Biochemist: An isoleucine flanked by prolines stands out at this site on the target, a phage repressor protein from Microbacteriaceae. The binder is a 75-residue minibinder.

Target sequence: MTTYQPRLADTLSRMETRSARFNAAVGKQLRAEIAAGGSNITDMARMIGIARSALDNYVTGKRAIPIPIAYKVCESLGIDPHVVVARAEERFATETRHTAAR

Starting binder: SELEEAIINTERLIRWTVYNIEATEARIAALEAEGGSEENLAMIEELEGLIETAEEIYDALMNILEELVEELEAQ

This is the structural model for those sequences.
């Protein structure tokens, strides 16, 4: 329980981790889905009831989007969350393969 | 099969939910380390509520997964 959390926190704070990169990939994928659905960040933030700057931080990958907020975005777009996450996994796997191949 | 695909999709959401709750908890810890400004305390309360909702989603996904596995085993 406790022995791995301090070392994990150091790792996360000092290098881009797989977990942090995956959360960022989900946010970036949501931005793509918002655009594909004919909306934009300003309108989406208003529809789901959060600050535009908060949503911008989430969909640019600066901050992990909280689960309930991501679900509200998906609901607004009429897309299942698992579809978004699957597409984000494809983005993440492509980056991992290119990094490993270098 | 459609049932096996649904299981994979549910497991994907569960994994993401766990990673995301961990990230939100880390953000709360960072805000706590900054001190008890009114803004930080309000943000912490909001994030704690979002985690509570995420935990409910996690529980629902776990129940869905259990039902799917039972259905698969019944075939």
């Amino acid at each position: 329980m406790t022995t791995y959390q301090p070392r994990l926190a150091d790792t996360l704070s000092r290098m881009e981790t797989r977990s942090a990169r995956f959360n960022a990939a989900v946010g970036k994928q949501l931005r793509a889905e918002i655009a594909a659905g004919g909306s934009n960040i300003t309108d989406m933030a208003r529809m789901i009831g959060i600050a535009r700057s908060a949503l911008d931080n989430y969909v640019t990958g600066k901050r992990a989007i909280p689960i309930p907020i991501a679900y509200k975005v998906c609901e607004s777009l009429g897309i299942d969350p698992h579809v978004v996450v699957a597409r984000a996994e494809e983005r993440f796997a492509t980056e991992t393969r290119h990094t490993a191949a270098r | 099969s459609e049932l096996e695909e649904a299981i994979i999709n549910t497991e994907r959401l569960i994994r993401w939910t766990v990673y995301n709750i961990e990230a939100t908890e880390a953000r709360i810890a960072a805000l706590e380390a900054e001190g008890g400004s009114e803004e930080n305390l309000a943000m912490i309360e909001e994030l704690e509520g979002l985690i509570e909702t995420a935990e409910e989603i996690y529980d629902a996904l776990m129940n869905i997964l259990e039902e799917l596995v039972e259905e698969l085993e019944a075939q």

What kind of evidence do we have?

Structural biologist: All structures and outcomes are computed, and none has been checked by experiment. Each binder mutant is compared with the reference, the best design so far, which is initially the starting sequence.

Biochemist: Take N20->I, in the binder's first helix. The asparagine lies against target P66 and I67 and hydrogen-bonds to the backbone of I65 and I67.

Structural biologist: Predicted affinity decreases sharply, and no reliable pose emerges. Isoleucine cannot hydrogen-bond through its side chain, so it probably leaves that loop backbone unsatisfied.

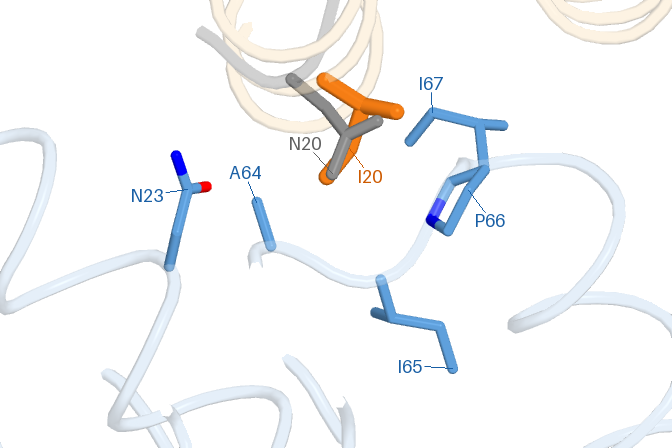
N20->I overlaid on the reference pose near target I65, P66 and I67, with the old side chain gray, the new one orange and target residues blue. These views use one predicted model apiece and draw its polar contacts as dashes; only those that persist from model to model count as bonds in the text.

Biochemist: What about L13->I, where the leucine rests on target P81 and H82?

Structural biologist: It ranks worse, with an uncertain placement. Isoleucine is equally hydrophobic, but branching beside the backbone may spoil the fit.

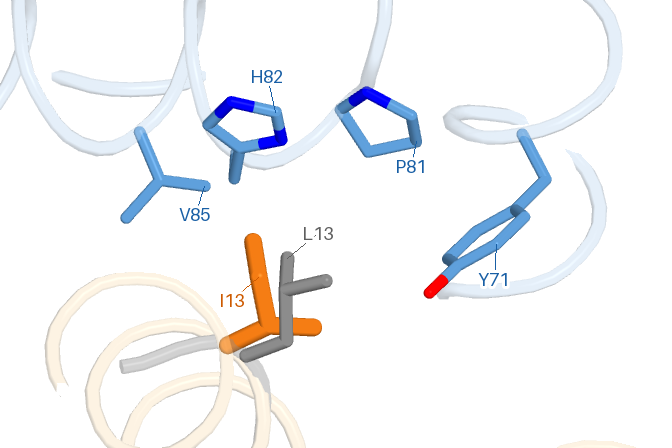
L13->I beside target P81, H82 and V85.

Biochemist: And A23->K? This binder alanine only grazes target N23 and A64.

Structural biologist: That is predicted to diminish binding greatly. The model cannot settle on a complex, perhaps because a long, charged chain is hard to accommodate here.

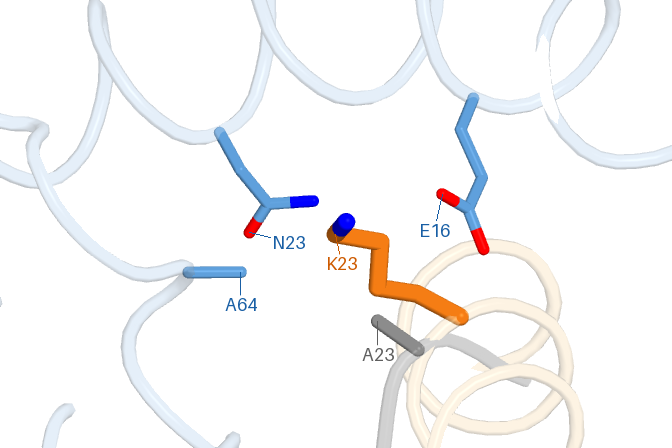
A23->K with target E16, N23 and A64.

Biochemist: W16->I replaces a tryptophan nestled among target F22, V26, I67, A70 and V85.

Structural biologist: The predicted effect is strongly negative, leaving no trustworthy pose. Isoleucine is presumably too small to cover that broad hydrophobic patch.

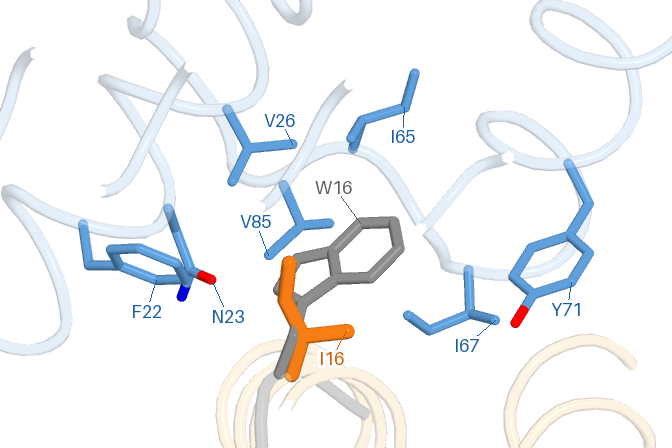
W16->I overlaid on the reference pose among target F22, V26, I67 and V85.

Biochemist: Binder R12 lies along target V85, A86 and E89, forming a salt bridge with the glutamate. How does R12->Y fare?

Structural biologist: It ranks far worse and cannot be placed with confidence. Tyrosine lacks the charge to pair with E89, and its rigid ring may fit poorly.

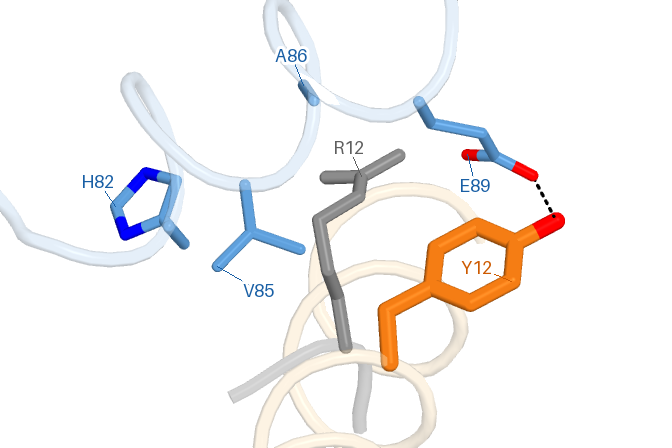
R12->Y near target V85, A86 and E89.

Biochemist: And R12->V, at that same salt bridge?

Structural biologist: Predicted affinity decreases, though less steeply, and the pose is again doubtful. Both replacements suggest that arginine's charge and flexible reach matter.

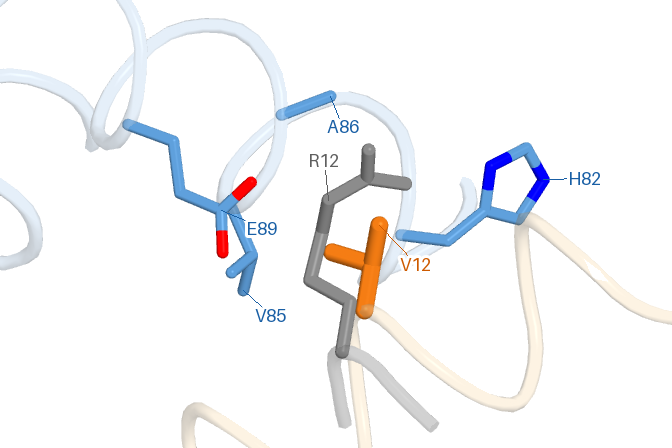
R12->V facing target V85, A86 and E89.

Biochemist: In the binder's second helix, A54 sits against target I67. What does A54->W do?

Structural biologist: It is predicted to diminish binding severely. No convincing arrangement appears, probably because the indole needs more room than I67 leaves.

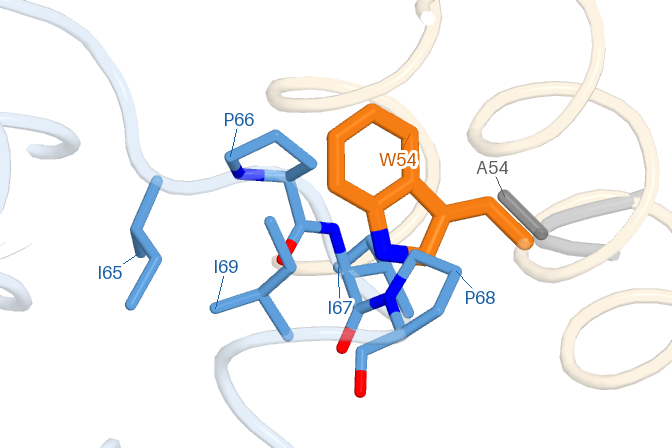
A54->W overlaid on the reference pose beside target P66, I67 and P68.

Biochemist: L13->F puts a ring where the leucine meets target P81 and H82.

Structural biologist: The predicted effect is negative, and the geometry is unresolved. With isoleucine also falling short, shape seems to count here as well as hydrophobicity.

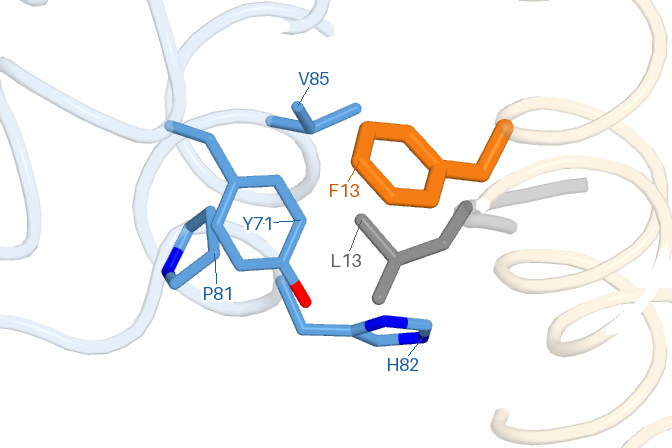
L13->F with target Y71, P81 and H82.

Biochemist: How about L61->I, where the second-helix leucine just brushes target Y71?

Structural biologist: It ranks about the same, so the reference stands. Isoleucine makes equally faint contact, which suggests a peripheral position.

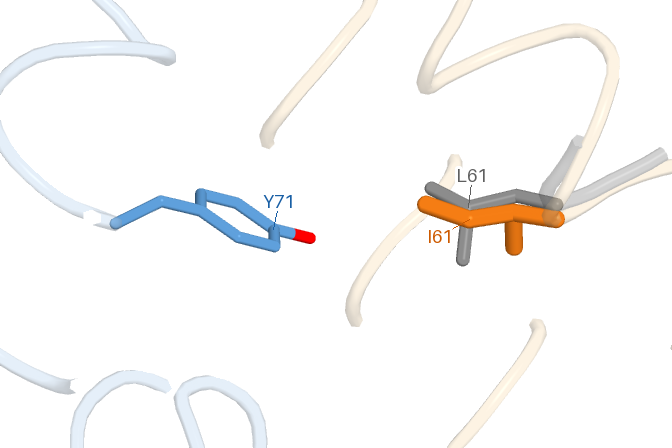
L61->I near target Y71.

Biochemist: A54->R changes the alanine against target I67 to a flexible, charged residue.

Structural biologist: Predicted affinity decreases steeply, with no dependable pose. Arginine and tryptophan differ chemically but are both large, so crowding is the likely explanation.

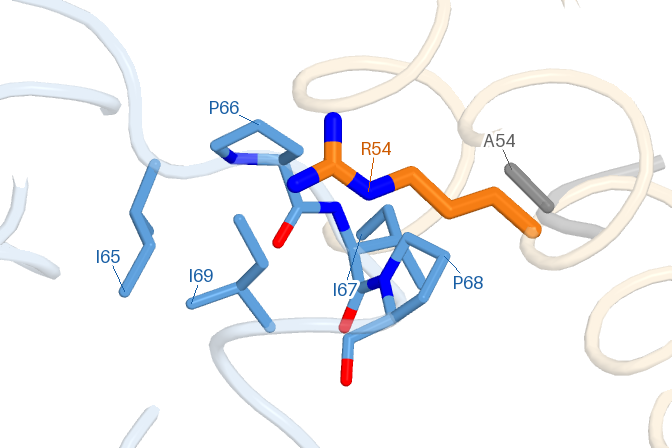
A54->R overlaid on the reference pose by target I67, P68 and I69.

Biochemist: What of A23->W, at the alanine skimming target N23 and A64?

Structural biologist: This mutant ranks worse. The new ring presses on target A20 and A64, and binder W16 gains a hydrogen bond to target N23. Those added contacts don't explain the decline, though both mutations here hint that small is preferable.

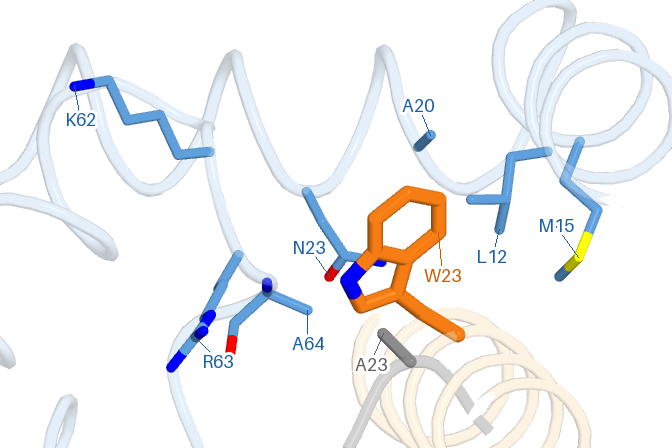
A23->W among target A20, N23, R63 and A64.

Biochemist: T53->I alters a second-helix threonine resting on target P68.

Structural biologist: Predicted affinity is essentially unchanged, and the mutation is not kept. Isoleucine rests on the same proline, so the threonine hydroxyl appears dispensable.

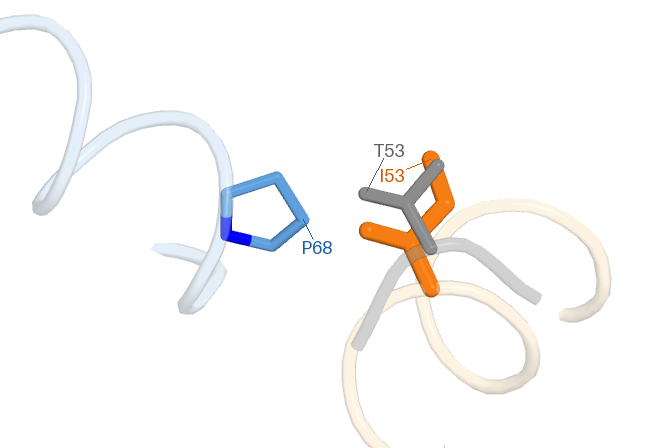
T53->I against target P68.

Biochemist: And I57->V? That second-helix isoleucine contacts target I67 and Y71.

Structural biologist: It is predicted to boost binding substantially and becomes the reference. Valine keeps I67 but loses Y71, while binder W16 and N20 each gain a hydrogen bond to target N23. Removing one carbon may let the binder settle into a better position.

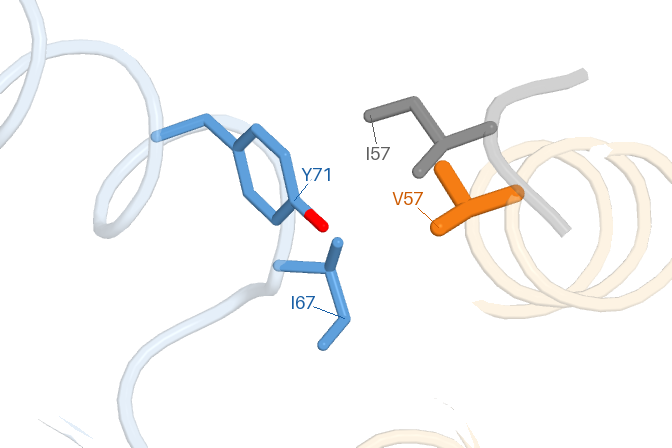
I57->V beside target I67 and Y71.

Biochemist: With V57 in place, binder W16 touches target F22, V26, I67, A70, Y71 and V85 and hydrogen-bonds to N23. What happens with W16->Y?

Structural biologist: The predicted effect is negative. Tyrosine retains target F22, V26, I67 and V85 but loses A70, Y71 and the hydrogen bond. Like isoleucine, it apparently cannot match the indole's coverage.

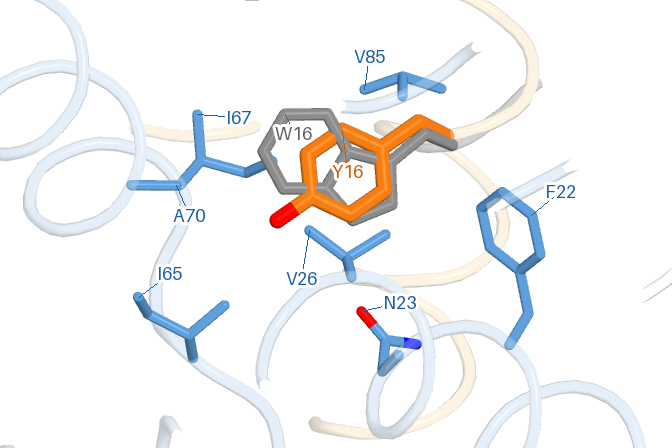
W16->Y among target F22, N23, V26, I67 and V85.

Biochemist: Binder L13 now touches target V85 as well as P81 and H82. What about L13->Q?

Structural biologist: That ranks far worse, without a credible pose. A polar amide probably suits this largely nonpolar surface badly, and none of the replacements matches leucine.

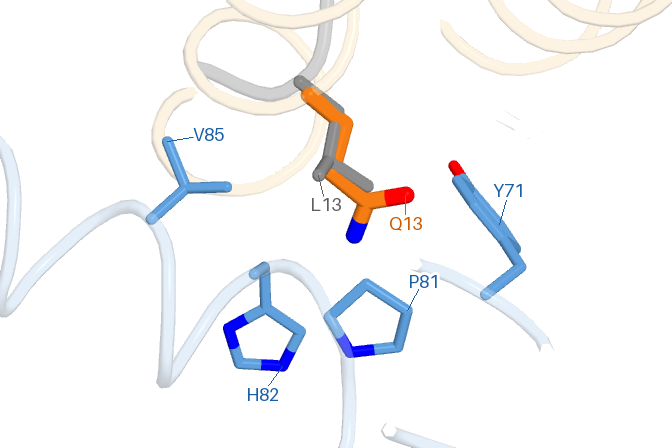
L13->Q overlaid on the reference pose near target P81, H82 and V85.

Biochemist: N9->Y swaps out a first-helix asparagine lying against target H82.

Structural biologist: It is predicted to diminish binding. Tyrosine still contacts H82, so the contacts offer no clear reason.

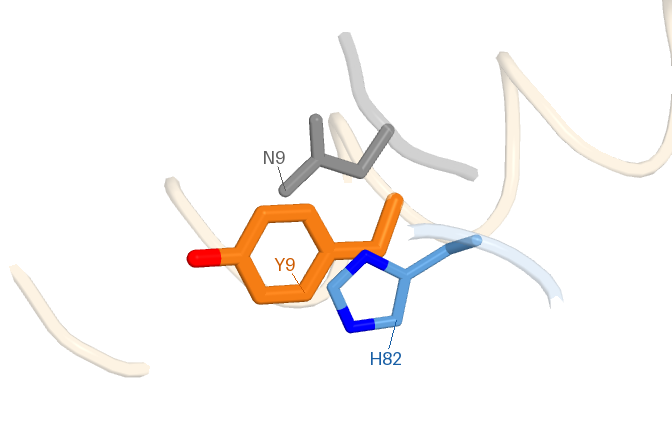
N9->Y next to target H82.

Biochemist: Binder R27, in the first helix, lies against target R63, positive beside positive. How does R27->E do?

Structural biologist: Predicted affinity increases, and this mutant takes over as the reference. Glutamate makes only slight contact with R63, while binder A23 comes to rest on target S19. Relief of charge repulsion is the likeliest cause.

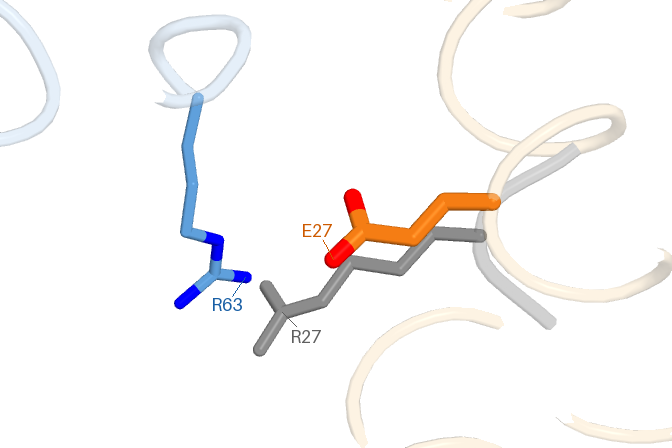
R27->E near target R63.

Biochemist: And Y19->L? This first-helix tyrosine contacts target S19 and F22 and hydrogen-bonds to R18, with a backbone hydrogen bond to N23.

Structural biologist: The predicted effect is positive, so it is kept. Leucine preserves the S19 and F22 contacts and the backbone bond. The bond to target R18 disappears, as does one between binder E22 and target S19. Those losses don't explain the gain, though leucine may simply fit better beside F22.

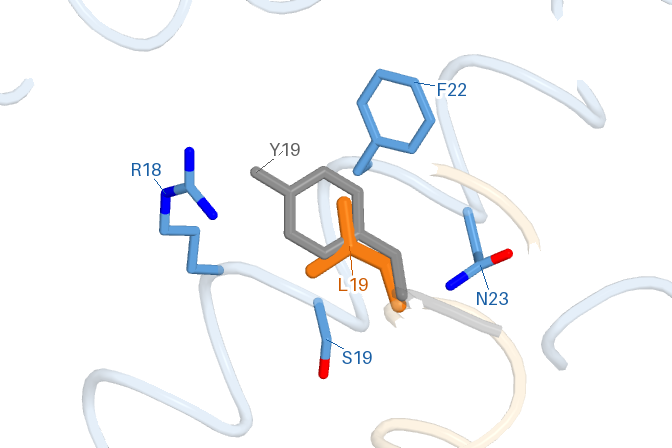
Y19->L with target R18, S19, F22 and N23.

Biochemist: Which design comes out best overall?

Structural biologist: The one combining I57->V, R27->E and Y19->L. It ranks far better than the start and has a confidently predicted interface, in which binder E27 forms a salt bridge with target R63.

Final binder: SELEEAIINTERLIRWTVLNIEATEAEIAALEAEGGSEENLAMIEELEGLIETAEEVYDALMNILEELVEELEAQ

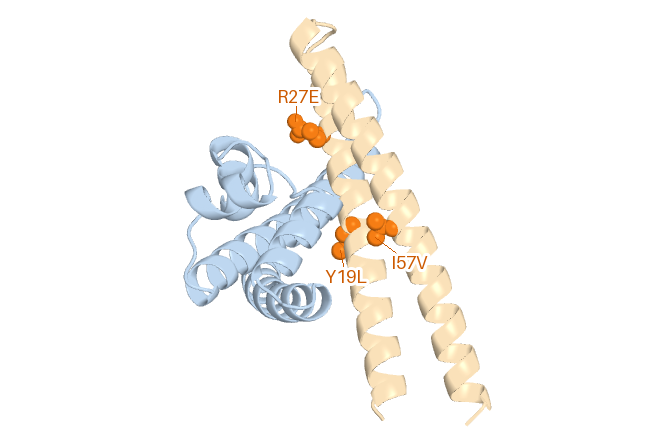
The final complex, with the target pale blue, the binder pale orange and side chains that differ from the start as orange spheres.

Biochemist: So what does this target want from a binder?

Structural biologist: The predictions favor a first helix that mixes hydrophobic fit with well-placed polar groups. Tryptophan at binder position 16 covers the patch around target F22, V26, I67 and V85, and asparagine at 20 hydrogen-bonds to target N23 and the I65 backbone. Leucine suits position 13, against target P81 and H82, and position 19, against F22. Charges should be complementary, with arginine at 12 facing target E89, alongside binder R15, and glutamate at 27 facing target R63.

On the second helix, they favor compact side chains against target I67: alanine at 54 and valine at 57. Positions 53 and 61 tolerate isoleucine without predicted gain. They argue against bulk at 23 or 54, tyrosine at 9, a smaller residue at 16, losing the polar group at 20 or the charge at 12, and setting a positive charge beside target R63.